# Mutating a nanobody against 7,8-dihydroneopterin aldolase

The starting design was a 118-residue nanobody (VHH) directed at 7,8-dihydroneopterin aldolase, a folate biosynthesis enzyme, from Nocardioides zeae. All structures and binding effects described here were computed, and none was measured.

Target sequence: MTDELAVRGIECWAHHGVFPDERREGQRFVVDLVLGLDTAPAAASDDLHDTVDYGSLTMAVKAAVESDPVDLVETVVQRIADVVLLERRVEWVRVTLHKPDAPIPTTFTDVALTIERKRGPR

Starting nanobody: QVQLVETGGGLVQPGGSLKLSCAASGSISSIRAMGWYRQAPGKQRELVATMYGNIPFISEDSVKGRFTISRDNAKNTVYLQMNSLKPEDTAVYYCNARSSGGEIEEYWGQGTQVTVSS

Computed backbone of the complex, before any changes:
């Protein structure tokens, strides 16, 4: 069983999507993260090198979302998970990507995709 | 199977430069990230820089402004240009490749020693 660190509501402006207006104008995306990690070492040492620097991680996720437009939210959310797992202390990540302004011709509140990914053996 | 072949390590004076190279071969179609980690004696292995697709990620604290990561897509090769080297940069540098998918698969090179000493 692992401890959990959450970073919620990372606001991004990006140009992902299949429609020309999405690519040209962009739209808001919001990212929620839950990280699985072991907090005991940092609690014992009070040393930043023994934990995840969630400030730097947040900025890396924002940069990843705002770069290199792709067609599908599935591709974006996988990229986010891959970027988070570059931090070796993170054992697993749950990522929710929100696309609240998706160009759907009806009233709705949100389009959101949640995935979980973990570091494989080795 | 993914094979990683590293070159470019060695002994260099403080202020000098080295360029590390890592070429990937084998079943590389699933690889999404390639880059470099380093491990100094008595320290944990830490990320130096990686390319995720065409997006570079570089450690801000220890290497900002001195190291540059680049990629030659035709050769499936990633490069780490290390400038203004300091004794603190002394470590074994490991090439790392990572897949994408439900579980992240990692592949490591054998490592190349970088020593910065006067």
């Amino acid at each position: 069983m692992t401890d959990e660190l959450a970073v919620r509501g990372i606001e991004c402006w990006a140009h992902h999507g299949v429609f020309p207006d999405e690519r040209r104008e962009g739209q808001r995306f919001v990212v929620d993260l839950v990280l699985g990690l072991d907090t005991a070492p940092a609690a014992a040492s009070d040393d930043l090198h023994d934990t995840v620097d969630y400030g730097s991680l947040t900025m890396a996720v924002k940069a990843a979302v705002e770069s290199d437009p792709v067609d599908l939210v599935e591709t974006v959310v996988q990229r986010i998970a891959d970027v988070v797992l570059l931090e070796r202390r993170v054992e697993w990540v749950r990522v929710t990507l929100h696309k609240p302004d998706a160009p759907i011709p009806t009233t709705f509140t949100d389009v959101a995709l949640t995935i979980e990914r973990k570091r494989g053996p080795r | 199977q993914v094979q990683l072949v590293e070159t470019g390590g060695g002994l260099v004076q403080p202020g000098g430069s080295l360029k590390l190279s890592c070429a990937a071969s084998g079943s590389i179609s699933s690889i999404r990230a390639m880059g470099w980690y380093r491990q100094a004696p008595g320290k944990q292995r830490e990320l130096v820089a990686t390319m995720y697709g065409n997006i570079p990620f570089i450690s801000e604290d220890s290497v900002k402004g001195r190291f540059t990561i680049s990629r030659d897509n035709a050769k499936n090769t990633v490069y780490l240009q290390m400038n203004s080297l300091k004794p603190e940069d002394t470590a074994v540098y490991y090439c790392n490749a990572r897949s994408s998918g439900g579980e992240i698969e990692e592949y490591w090179g054998q490592g190349t020693q970088v020593t910065v000493s006067s």

Residues are numbered sequentially along each chain, without an antibody numbering scheme. In the starting model, the nanobody's CDR2 lay against a largely helical surface. Its Y52 rested on target R79 and D82 and hydrogen-bonded to the latter, while T50 met target L86, I55 met target S67, D68 and R79, and F57 covered target A60 and V83. CDR3 ran from target Q78 and D82 along the strand and loop spanning target R117 to G120. The framework also took part, with Y37 and W108 against target R88 and Q44 hydrogen-bonded to target R89.

Each variant was made from, and compared with, the best design up to that point, called the template.

Variant 1. The nanobody was modified through G102R, and its predicted affinity for the target rose. The glycine in CDR3 had only grazed target R117 and K118. The arginine lay against R117, and its backbone formed a hydrogen bond with the backbone of K118. This brought like charges close together, which normally carries a cost, but the added packing and main-chain pairing with the target strand probably outweighed it. G102R was carried forward.

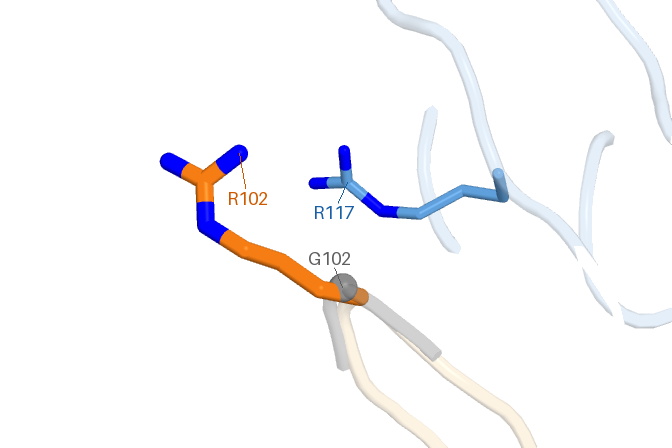
G102R is shown beside target R117, with the old side chain in gray, the new one in orange and the target in blue. Only one of the repeated predictions is pictured each time, with dashes for its possible hydrogen bonds; the description keeps to bonds found in a majority of the models.

Variant 2. Carrying E105Y, the nanobody was predicted to bind better than the template. The glutamate, further along CDR3, had made no lasting contact, whereas the tyrosine settled onto target G120 and P121. Glycine leaves the backbone exposed and proline offers a nonpolar ring, so this loop suits a flat aromatic side chain. That new packing was the likely source of the gain, and E105Y joined G102R in the template.

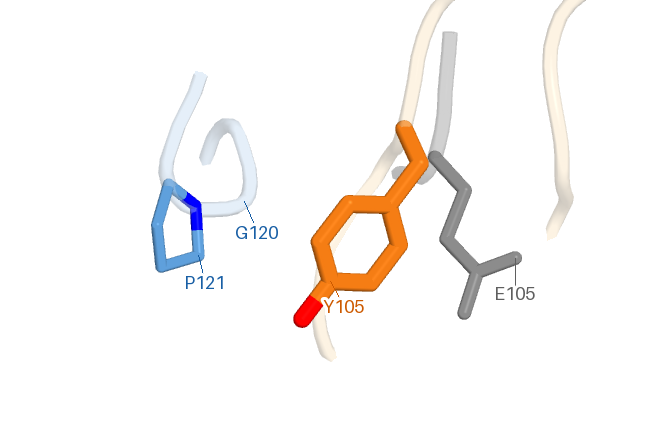
E105Y is shown with target G120 and P121.

Variant 3. The computed outcome of Y52K for engagement of the target was a large loss. The CDR2 tyrosine had lain against target R79 and D82 and hydrogen-bonded to D82. With lysine, the binding pose could not be modeled reliably, so there were no new contacts to interpret. A lysine might seem a natural partner for an aspartate, but it lacks the ring and would bring positive charge near R79, and either could have hurt. The template kept Y52.

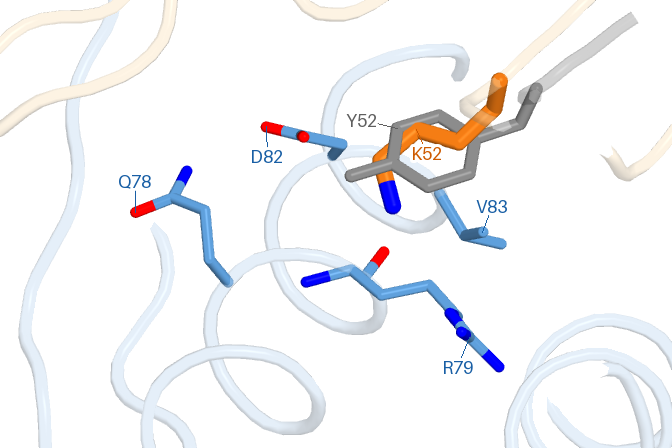
Y52K is shown with target Q78, R79, D82 and V83.

Variant 4. For S99L, the predicted consequence for complex formation was a loss. This CDR3 serine had only brushed target D82, and the leucine found no stable partner on the target. The contacts did not explain the result, although a bulkier residue may have disturbed the shape of the loop. The serine stayed.

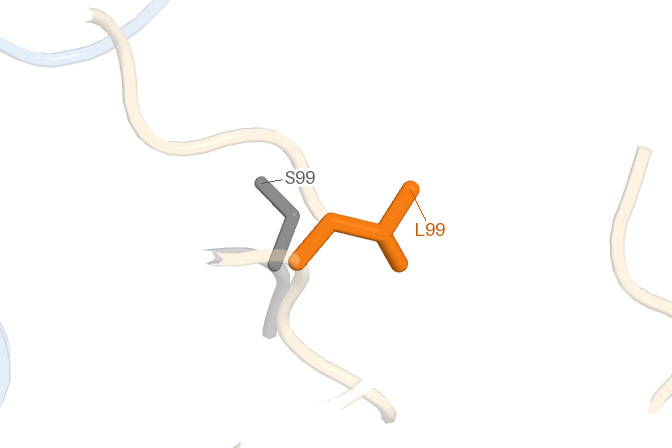
S99L is shown with no target residue near enough to be drawn.

Variant 5. Applied to the template, G101Q strongly disfavored binding in the model. The backbone of this CDR3 glycine had hydrogen-bonded to target Q78 and R117. Glutamine kept the bond to R117 but lost the one to Q78, and a new contact between nanobody F57 and target L86 did not compensate. Glycine can adopt backbone angles and enter spaces that other residues cannot, and the loop may have depended on that. The mutation was dropped.

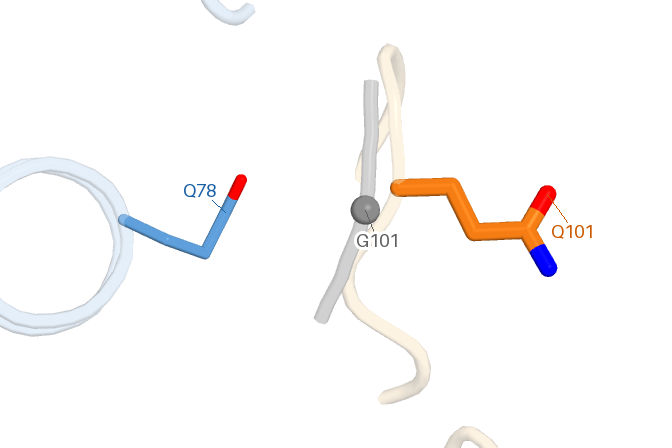
G101Q is shown beside target Q78.

Variant 6. The mutation modeled here was S100R, and it appeared to impair binding severely. In the template, this CDR3 serine hydrogen-bonded to target D82, while the arginine variant gave no trustworthy pose. Arginine can pair with aspartate in principle, but a site within reach of a short serine may have had no room for so long a side chain. The template was unchanged.

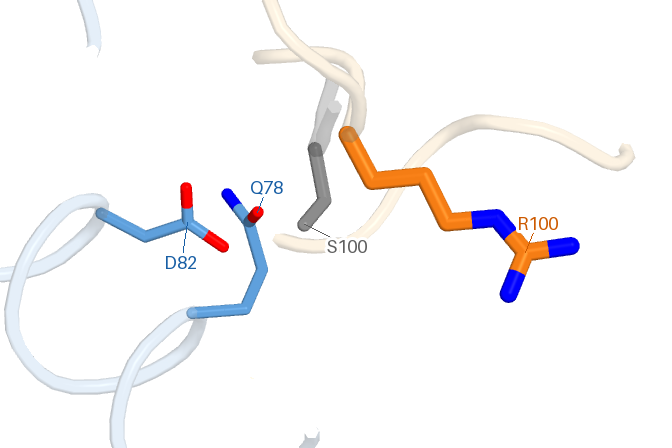
S100R is shown with target Q78 and D82.

Variant 7. With the nanobody modified through G101S, its predicted affinity fell. Serine preserved the backbone hydrogen bonds to target Q78 and R117, so the contacts alone did not account for the decline. The penalty was milder than with glutamine, which suggested a tight or conformationally demanding turn where even a small side chain had a cost. G101 was retained.

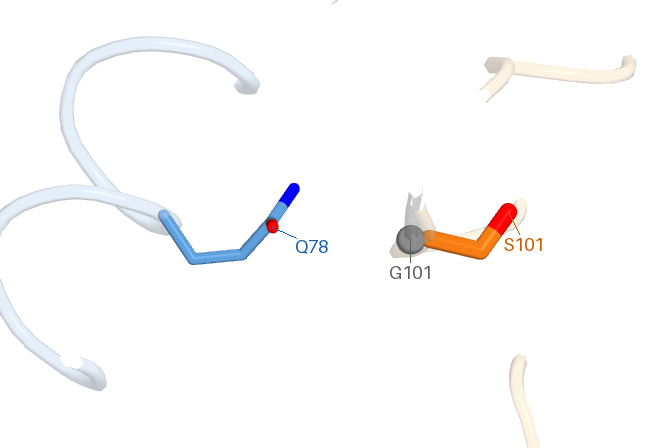
G101S is shown beside target Q78.

Variant 8. Carrying S100A, the nanobody was expected to bind far worse than the template. Removing the hydroxyl abolished the hydrogen bond to target D82 and left only a glancing contact. Elsewhere, nanobody I104 gained packing against D82 and nanobody E106 formed a salt bridge with target R119, but these did not rescue the variant. Because alanine adds no bulk, the result pointed to the hydrogen bond itself. Taken with S100R, it implied a need for a side chain both small and polar, and the serine remained.

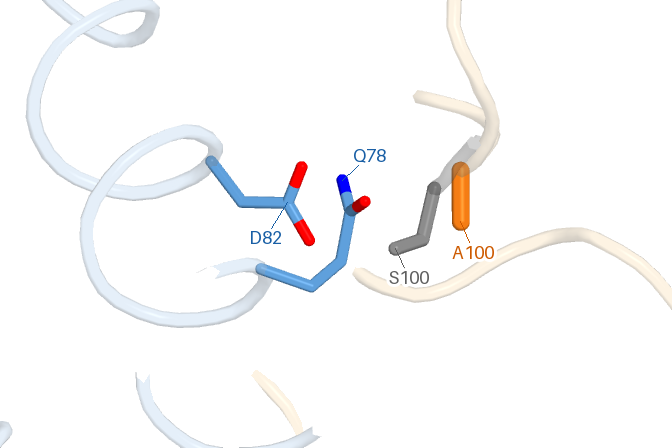
S100A is shown with target Q78 and D82.

Variant 9. The predicted outcome of Y105H for engagement of the target was essentially no change. Tyrosine had covered target G120 and P121, and histidine held on to G120 alone. A smaller flat ring apparently supplied enough of the same packing. With no advantage to the swap, the template kept Y105.

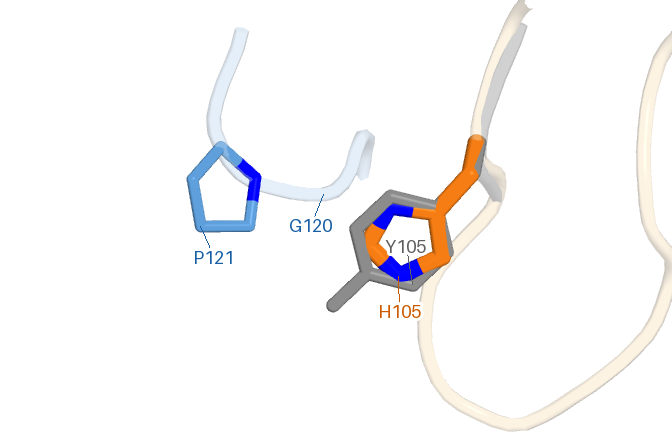
Y105H is shown with target G120 and P121.

Variant 10. For Y105R, the modeled consequence for complex formation was a loss. Arginine gave up the tyrosine's packing against target G120 and only skimmed P121. Tyrosine and histidine had now both fared better here than the flexible, charged glutamate and arginine, suggesting that this patch rewarded a ring more than a charge of either sign. Y105R was set aside.

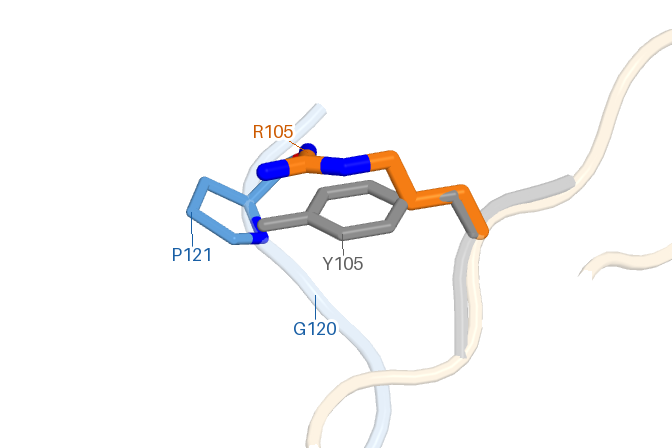
Y105R is shown with target G120 and P121.

Variant 11. Applied to the template, F57L was roughly neutral for predicted binding. The CDR2 phenylalanine had spanned target A60 and V83, while the smaller leucine reached only V83. Meanwhile, nanobody Y37 regained a hydrogen bond to the backbone of target L86 that it had made in the starting design. That bond may have offset the lost packing, or a hydrophobic contact with V83 may simply have been sufficient. F57 stayed in the template.

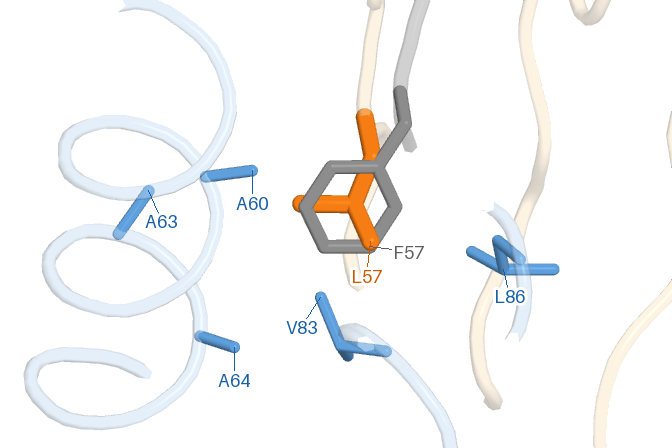
F57L is shown with target A60, A63, A64, V83 and L86.

Variant 12. The mutation modeled in this case was E103I, and it appeared to leave binding about where it was. The CDR3 glutamate had rested against target K118 and G120 and formed a salt bridge with K118. Isoleucine kept only the packing against K118. Salt bridges at a protein surface often contribute little, because water solvates the separated charges well, and contact with the lysine's nonpolar stem may have mattered more. The mutation was not adopted.

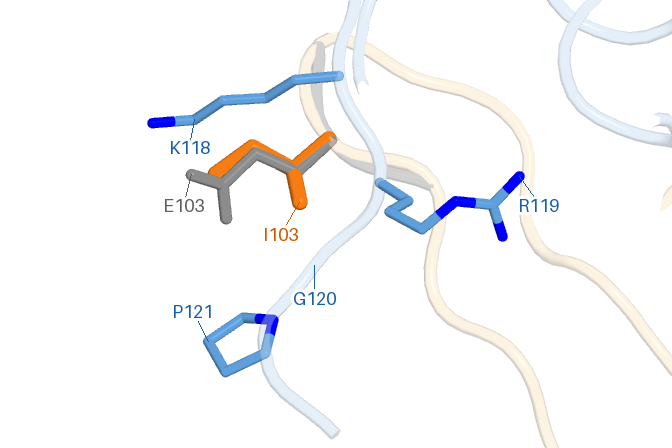
E103I is shown with target K118, R119, G120 and P121.

Variant 13. When the nanobody was modified through R98Q, its predicted affinity rose. The arginine near the start of CDR3 had lain against target L86 and hydrogen-bonded to the backbone of target L85, but it also sat close to the positively charged target R88 and R119. Glutamine kept the L86 contact and bonded instead to the backbone of target D82, while nanobody Y37 recovered its bond to the L86 backbone. Relief of charge repulsion, with packing and hydrogen bonding preserved, was a plausible explanation. R98Q entered the template alongside G102R and E105Y.

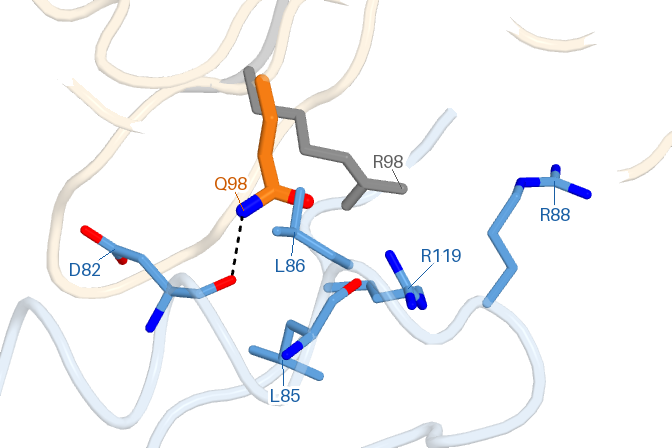
R98Q is shown with target D82, L85, L86, R88 and R119.

Variant 14. Carrying A33V, the nanobody was predicted to bind worse than the new template. The CDR1 alanine had scarcely reached target L86, and valine made fuller contact with it. However, nanobody Q98 lost its own packing against L86, and nanobody Y52 lost a contact it had acquired with target V83. The branched side chain seemed to crowd its neighbors, showing why a new contact must be weighed against changes around it. A33 was kept.

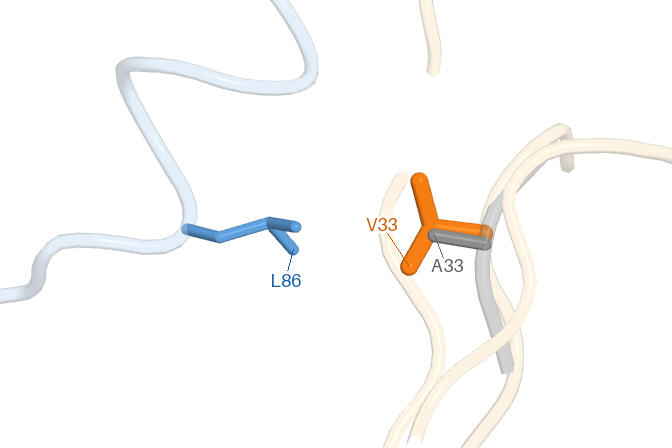
A33V is shown beside target L86.

Variant 15. The computed outcome of N54S for engagement of the target was no appreciable change. Asparagine and serine alike made only marginal contact with target D68. This CDR2 position appeared to lie at the rim of the interface, where exchanging one small polar residue for another mattered little. The template retained N54.

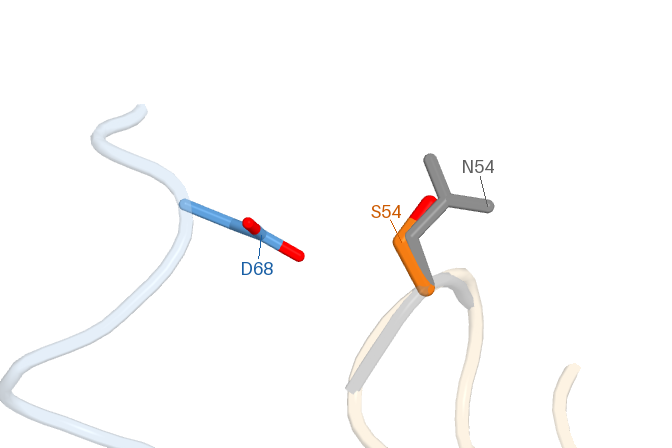
N54S is shown beside target D68.

Variant 16. E103V made no real difference to predicted complex formation. In the current template, the glutamate touched target K118 and G120 but no longer formed a salt bridge. Valine maintained the K118 contact, and neighboring nanobody I104 gained packing against target D82. As with isoleucine, the negative charge seemed dispensable while the side chain still lay against the lysine. E103 was left in place.

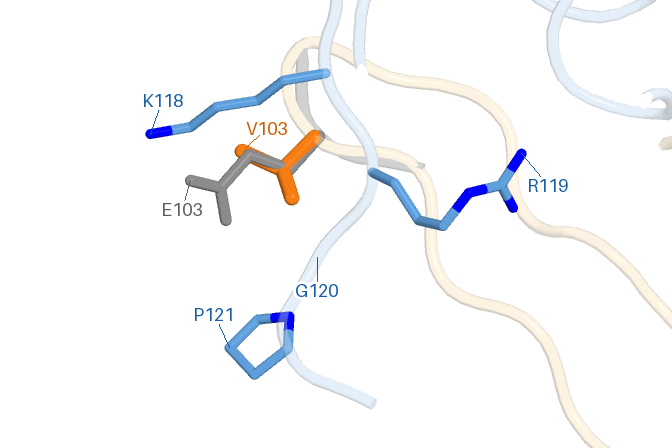
E103V is shown with target K118, R119, G120 and P121.

The best design overall was R98Q+G102R+E105Y, with all its mutations in CDR3. It was predicted to bind far better than the starting nanobody, and its interface was modeled with confidence.

Final nanobody: QVQLVETGGGLVQPGGSLKLSCAASGSISSIRAMGWYRQAPGKQRELVATMYGNIPFISEDSVKGRFTISRDNAKNTVYLQMNSLKPEDTAVYYCNAQSSGREIYEYWGQGTQVTVSS

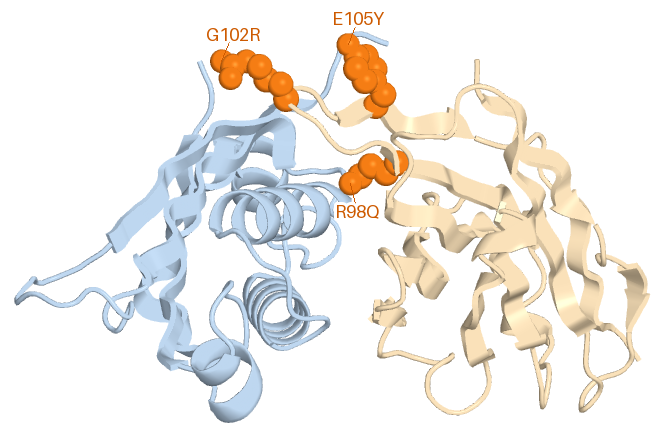
The whole final complex is shown with the target in pale blue, the nanobody in pale orange and the side chains of R98Q+G102R+E105Y as orange spheres.

Against this target, the predictions favored a binder that held the helix around target D82 while following the strand and loop from target R117 to P121. The most sensitive nanobody positions tested were Y52, with its ring and hydroxyl against the helix, S100, with its short hydrogen bond to target D82, and G101, where both side chains tried were unfavorable. Nanobody I104 and the framework contacts with target R88 and R89 persisted in the final model, but their importance was not tested.

Predicted binding improved with a neutral polar side chain at nanobody position 98, near the target's arginines, and with an aromatic ring at position 105, over target G120 and P121. Arginine was also favored over glycine at position 102, though the reason was less certain, since the final model retained only its proximity to target R117. Nanobody position 57 accepted a smaller hydrophobic residue, position 103 accepted branched nonpolar ones, and position 54 accepted serine, all without gain. The predictions argued against long, positively charged residues at positions 52 and 100 despite the nearby aspartate, against removing the hydroxyl at 100, against flexible charged residues at 105, and against added bulk at 33, 99 and 101.